Minibinder variants against a Strongyloidoidea CARD domain protein

The target was the CARD domain and Death-like domain-containing protein from Strongyloidoidea.

Target sequence, possibly a single domain of the protein: MQASPISTSIPLPFSKSLNEIKAEQAINLDILRVKLVGISMKDIVPMLVSRRVLKSYEMNEVYSKENSKEQIETLINILQTKNHWMGPFIDSLIRNGQFALVRELIDESNVNRSTSESPK

Starting binder sequence: SPILTLRYNAKTDTLDISLDSPNPRLREAHTEIVIALRFIDYLEDLVETSISATEAAIEKFVPGAKIKPDVDIEETEDNLIITIEFTIKVPGQ

All structures and binding outcomes here were predicted by computation, and none was measured in an experiment.

The first variant changed the starting binder by R38→E, Y42→W and L43→M, and the predicted effect was strongly negative. Binder R38, in the first helix, had rested against target I10 and I106, loop residue Y42 against target H84, and L43, in the second helix, against target F14. The variant could not be placed reliably on the target, so the charge reversal could not be separated from the other changes. The starting design remained the running best.

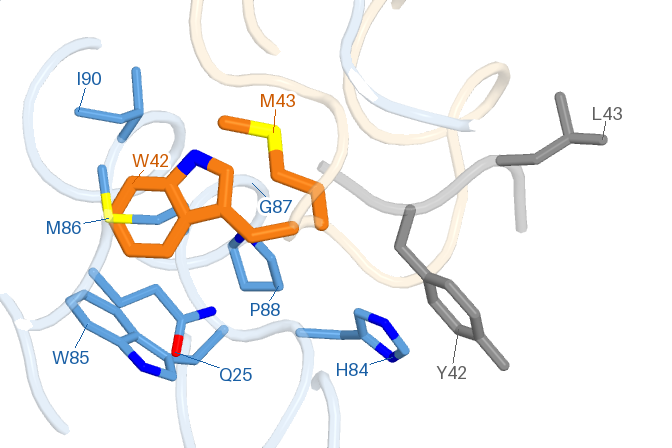
Y42→W and L43→M laid onto the earlier design's pose, with old side chains gray, new ones orange and target residues, including Q25, H84 and M86, blue. Each close-up shows one of several predicted models, with close polar atoms joined by dashes; the description keeps to bonds found in a majority of the models.

With F39→L, D41→A and A53→R, the binder was predicted to bind far worse. Its F39, at the end of the first helix, had filled a hydrophobic pocket of target M86, I90, V102, L105 and I106. Binder D41 had touched target I21 and M86 and hydrogen-bonded to Q25, while binder A53 had met target I94. No dependable arrangement emerged. An underfilled pocket, a missing hydrogen bond or a crowded arginine could each have been responsible.

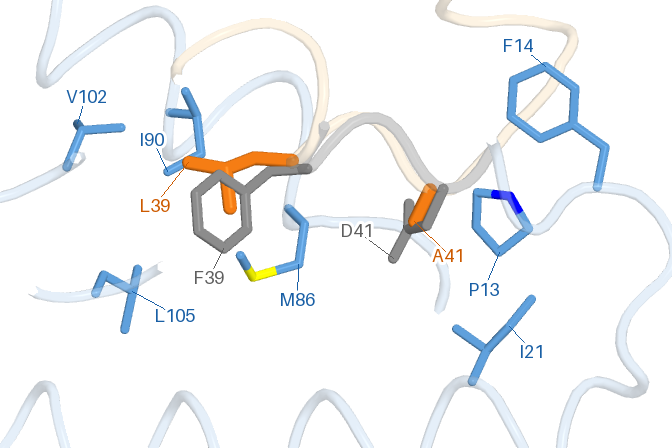
D41→A and F39→L laid onto the earlier design's pose, near target I21, M86, I90, V102 and L105.

Combining L19→E, F39→I and E48→K made the modelled interaction much weaker. Binder L19, in the second strand, had paired its backbone with target I6 and packed against it, and binder E48 had formed a salt bridge with target R51. The new placement was too uncertain to read. Lysine may have been repelled by R51, and isoleucine may have fitted the phenylalanine's pocket poorly, but neither change was tested alone.

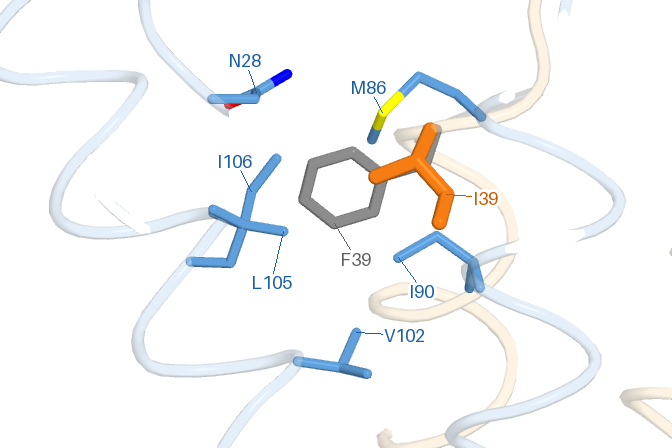
F39→I laid onto the earlier design's pose, among target M86, I90, V102, L105 and I106.

The next variant carried D13→L, S21→Y and I40→W, which together were expected to hurt badly. Binder D13 had paired with the backbone of target L12, touched F14 and hydrogen-bonded to S15. In the binder's loops, I40 had also leaned on target F14, whereas S21 had only grazed target S4. Leucine cannot make side-chain hydrogen bonds and tryptophan needs much more room than isoleucine, but without a trustworthy model of the complex these remained possible causes only.

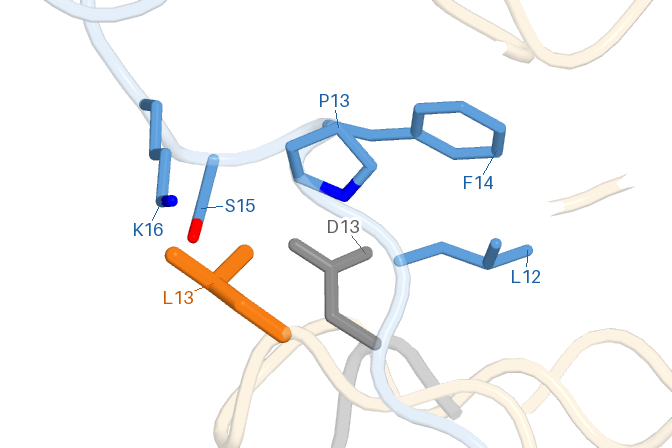
D13→L laid onto the earlier design's pose, beside target L12, F14 and S15.

For R27→E, Y42→D and V62→A, the predicted effect was positive. In the binder's first helix, E27 still touched target I6 but lacked the arginine's hydrogen bond to the backbone of target S4. Binder D42 stayed against target H84, and position 62 had no lasting contact before or after. Elsewhere, binder P22 reached target S4 and binder D41 gained a hydrogen bond to the backbone of target M86. Small loop adjustments may have helped, although no single change could be credited. All three were carried into the new running best.

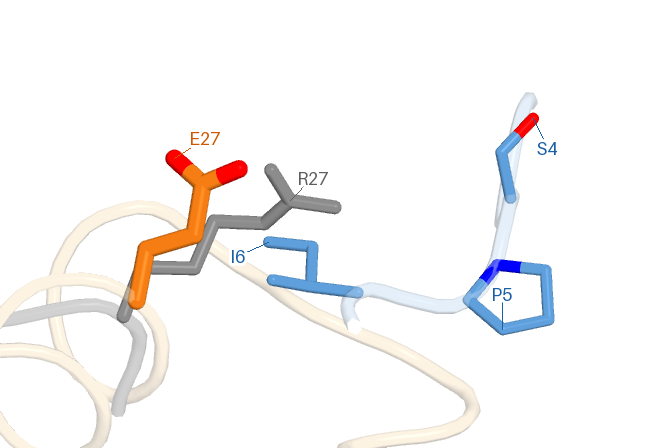
R27→E beside target S4, P5 and I6.

On its own, R38→I left the modelled interaction far weaker. The binder's arginine had spanned target I10, in a strand, and I106, in a helix. Isoleucine reached only I10, and binder P22 also lost target S4. The long hydrocarbon stem of arginine probably bridged these hydrophobic residues in a way that a shorter, branched side chain could not. R38 was retained.

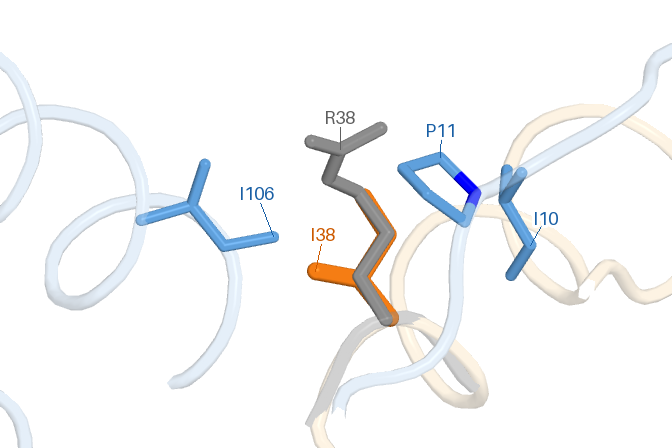
R38→I with target I10, P11 and I106.

A57→T, in the binder's second helix, was predicted to bind better. Both residues lay against target F99, and the slightly larger threonine may have fitted more closely against the ring. Nearby, binder A53 gained a backbone hydrogen bond to target D91 while binder A56 lost target I94, suggesting a small adjustment of the helix. This variant became the running best.

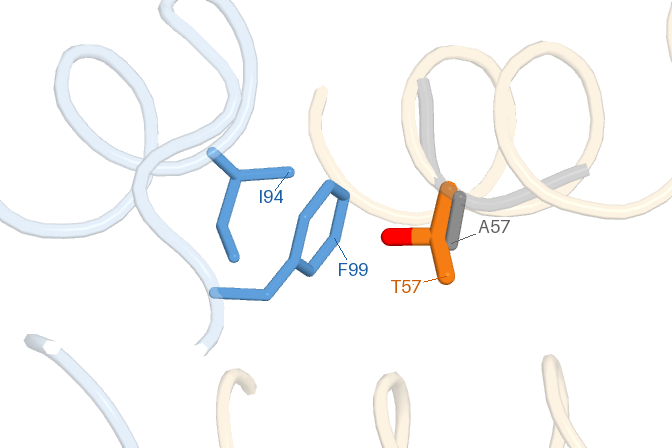
A57→T with target I94 and F99.

The set E27→R, D42→Y and A53→I was expected to help, and it became the running best in turn. The first two changes restored starting residues: R27 again hydrogen-bonded to the backbone of target S4, and Y42 kept the contact with target H84. Binder I53 packed against target D91 in place of the alanine's backbone hydrogen bond. Binder L46 gained target F14, binder D41 traded target H84 for I21, and binder P22 left target A3 and S4. Fuller packing along the second helix was a plausible reason, but I53 was not tested separately.

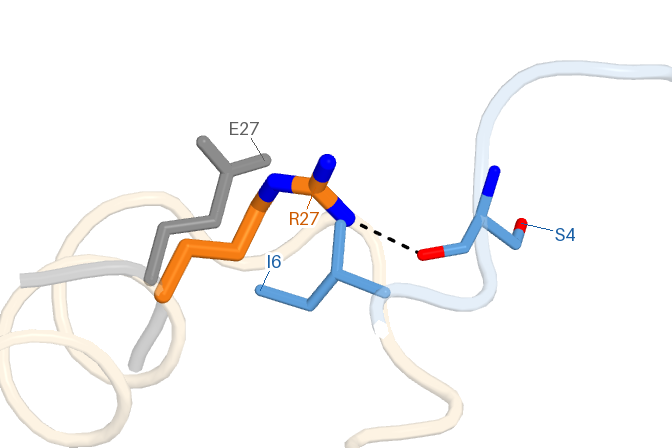
E27→R next to target S4 and I6.

When L15→T, D45→Y and L46→Y were made together, the predicted effect was negative. Binder T15 kept the strand pairing with target I10 and the packing against I10 and L12. In the second helix, Y45 touched target H84 as well as P88, and Y46 touched target L12 as well as F14. Contacts were added elsewhere too, so lost contacts did not explain the result. Threonine may have been too small and polar for its neighbours, or the tyrosines too bulky.

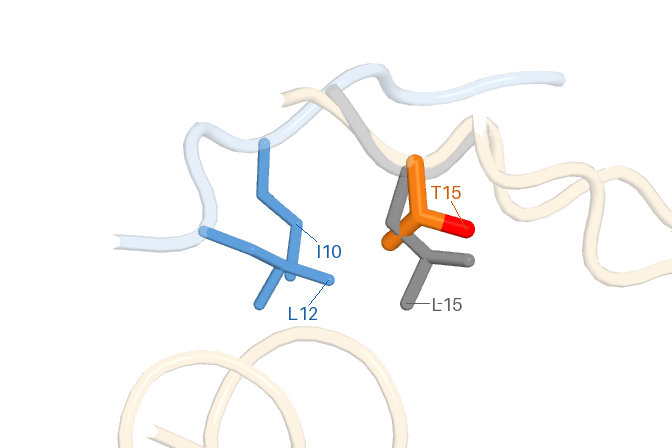
L15→T against target I10 and L12.

L15→I alone left predicted binding about the same and was not carried forward. Isoleucine preserved the backbone hydrogen bond to target I10 and the packing against I10 and L12, and neighbouring binder T14 also reached I10. Branching close to the backbone, which isoleucine shares with threonine, therefore seemed acceptable at this strand position.

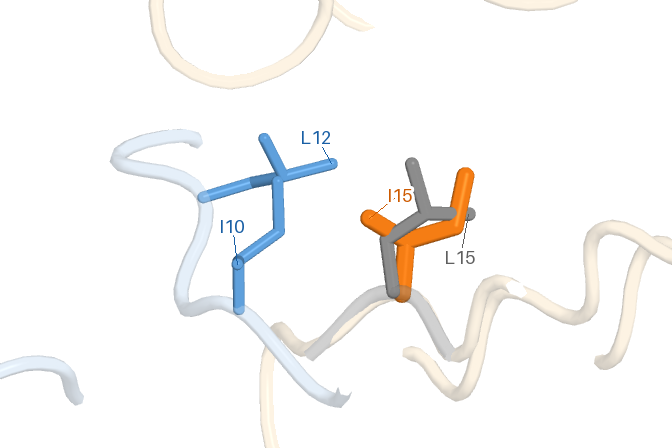
L15→I against target I10 and L12.

A variant with D41→E, Y42→F and A56→I was predicted to bind much worse. Binder D41 had engaged target I21 and Q25, Y42 had touched target H84, and A56 had touched target R95, yet none of their replacements held a consistent contact. The losses spread to binder D13, L19 and D45, which no longer packed against target F14, I6 and P88, respectively. This suggested that the whole binder had shifted, though it was unclear which change had moved it.

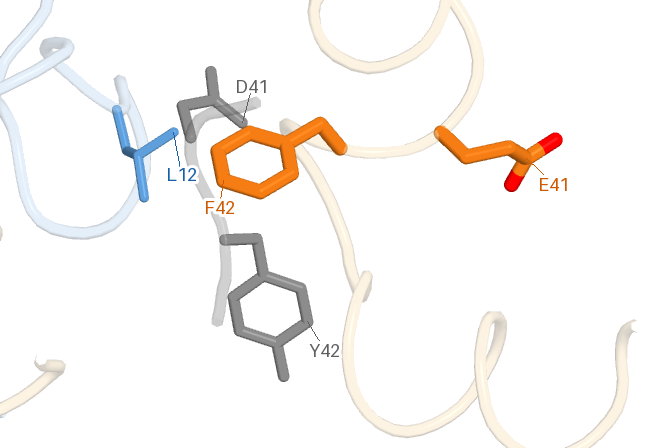
D41→E and Y42→F near target L12, with the old binder laid onto the new pose.

The single change F61→L had a large negative predicted effect. At the end of the binder's second helix, F61 had lain against target F99, whereas leucine made no sustained contact with the target. Since both side chains are hydrophobic, the reach and flat face of the aromatic ring were probably what mattered.

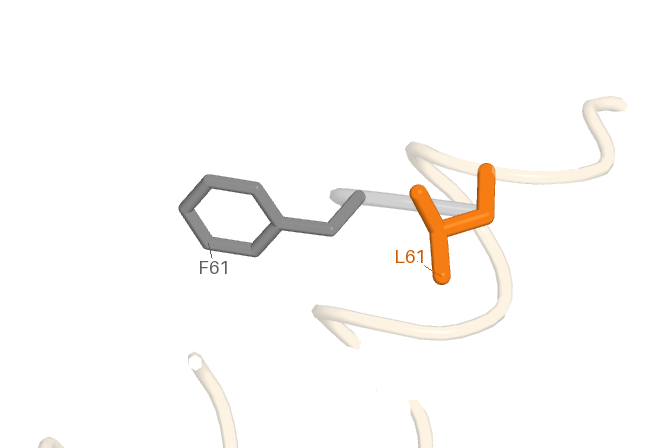
F61→L with the old binder laid onto the new pose and no target residue near enough to draw.

After H30→Y, Y42→D and K60→H, the modelled interaction was essentially unchanged. Binder Y30, in the first helix, kept the histidine's contact with target I6, added S7, and hydrogen-bonded to target S7 and T8. Binder D42 and H60 stayed against target H84 and F99, respectively, and binder D45 formed a salt bridge with target R51. The extra polar contacts brought no net gain, perhaps because they replaced similar bonds to water. The running best stood.

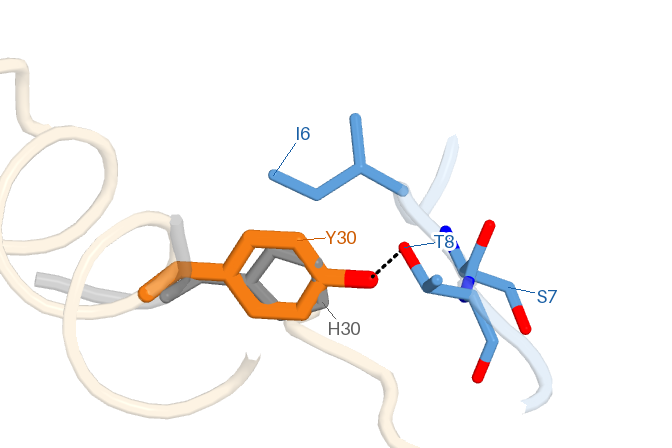
H30→Y alongside target I6, S7 and T8.

I17→L, in the binder's second strand, was expected neither to help nor to hurt. Either residue paired its backbone with target T8 and rested its side chain on target I10. The position appeared to accept both shapes of this hydrophobic side chain, and I17 was kept.

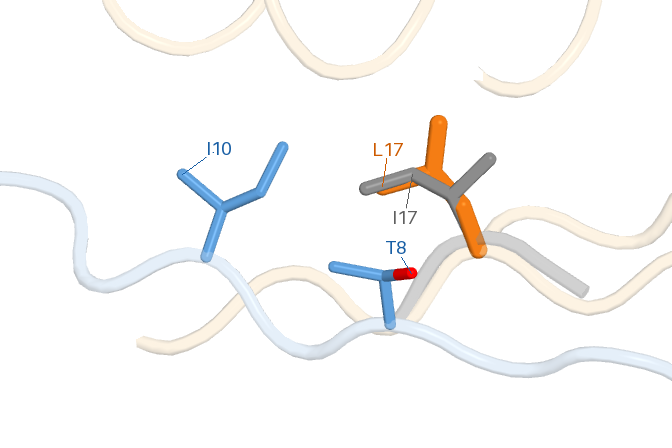
I17→L with target T8 and I10.

Tested by itself, Y42→D had a neutral predicted effect and was not adopted. Aspartate touched target H84 as tyrosine had. Binder D41 gained a hydrogen bond to the backbone of target M86 but lost target I21, and binder D45 gained a salt bridge with target R51. This suggested that exchanging tyrosine and aspartate here had contributed little to the earlier combined variants.

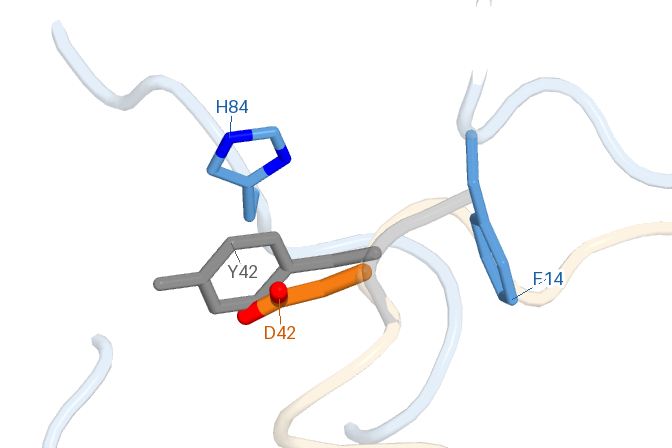
Y42→D with target F14 and H84.

With D20→I, Y42→A and L46→Y, the modelled interaction got weaker. Binder I20 settled against target P5, which the aspartate had only brushed, while A42 and Y46 kept their contacts with target H84 and F14. Further contacts appeared elsewhere, leaving no obvious cause. L46→Y had now featured in two variants predicted to bind worse, which cast suspicion on it without isolating it.

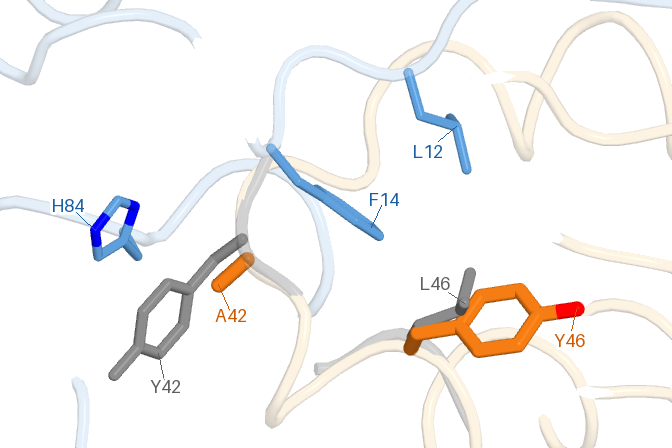
Y42→A and L46→Y with target L12, F14 and H84.

The best design overall was the one produced by E27→R, D42→Y and A53→I. It differed from the start by A53→I, A57→T and V62→A, was predicted to bind far better than the start, and had a confidently modelled interface.

Final binder sequence: SPILTLRYNAKTDTLDISLDSPNPRLREAHTEIVIALRFIDYLEDLVETSISITEATIEKFAPGAKIKPDVDIEETEDNLIITIEFTIKVPGQ

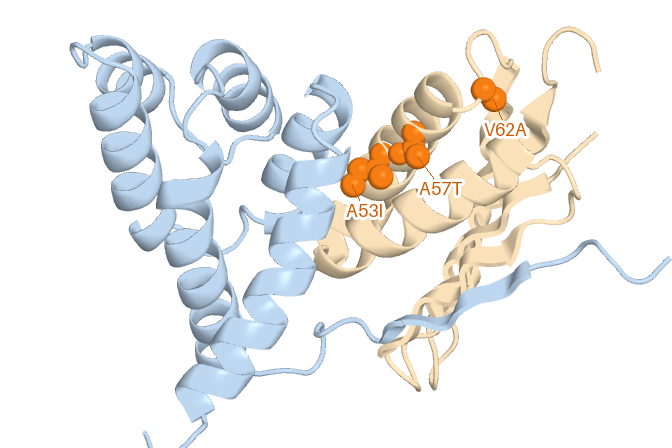
The whole final complex, with the target pale blue, the binder pale orange and the side chains that differ from the start as orange spheres.

The predictions favored a binder whose second strand paired with the target's backbone, with binder D13, L15, I17 and L19 opposite target L12, I10, T8 and I6. Leucine and isoleucine served about equally at binder positions 15 and 17. Single changes gave the clearest preferences: a long arginine at 38 to span target I10 and I106, and threonine rather than alanine at 57 and phenylalanine rather than leucine at 61, both against target F99.

Evidence from combined changes was less certain. It favored keeping binder F39 in the hydrophobic pocket around target I90 and L105, aspartates at 13 and 41 for hydrogen bonds to target S15 and Q25, and glutamate at 48 opposite target R51. It also supported aliphatic side chains at binder 40, 43 and 46 around target F14, and isoleucine at 53, while position 42 accepted tyrosine or aspartate. The predictions argued against shortening binder 38 or 61 and, more tentatively, against removing the ring at 39, reversing interface charges or crowding target F14 with larger aromatics. Added contacts alone were no assurance of stronger predicted binding.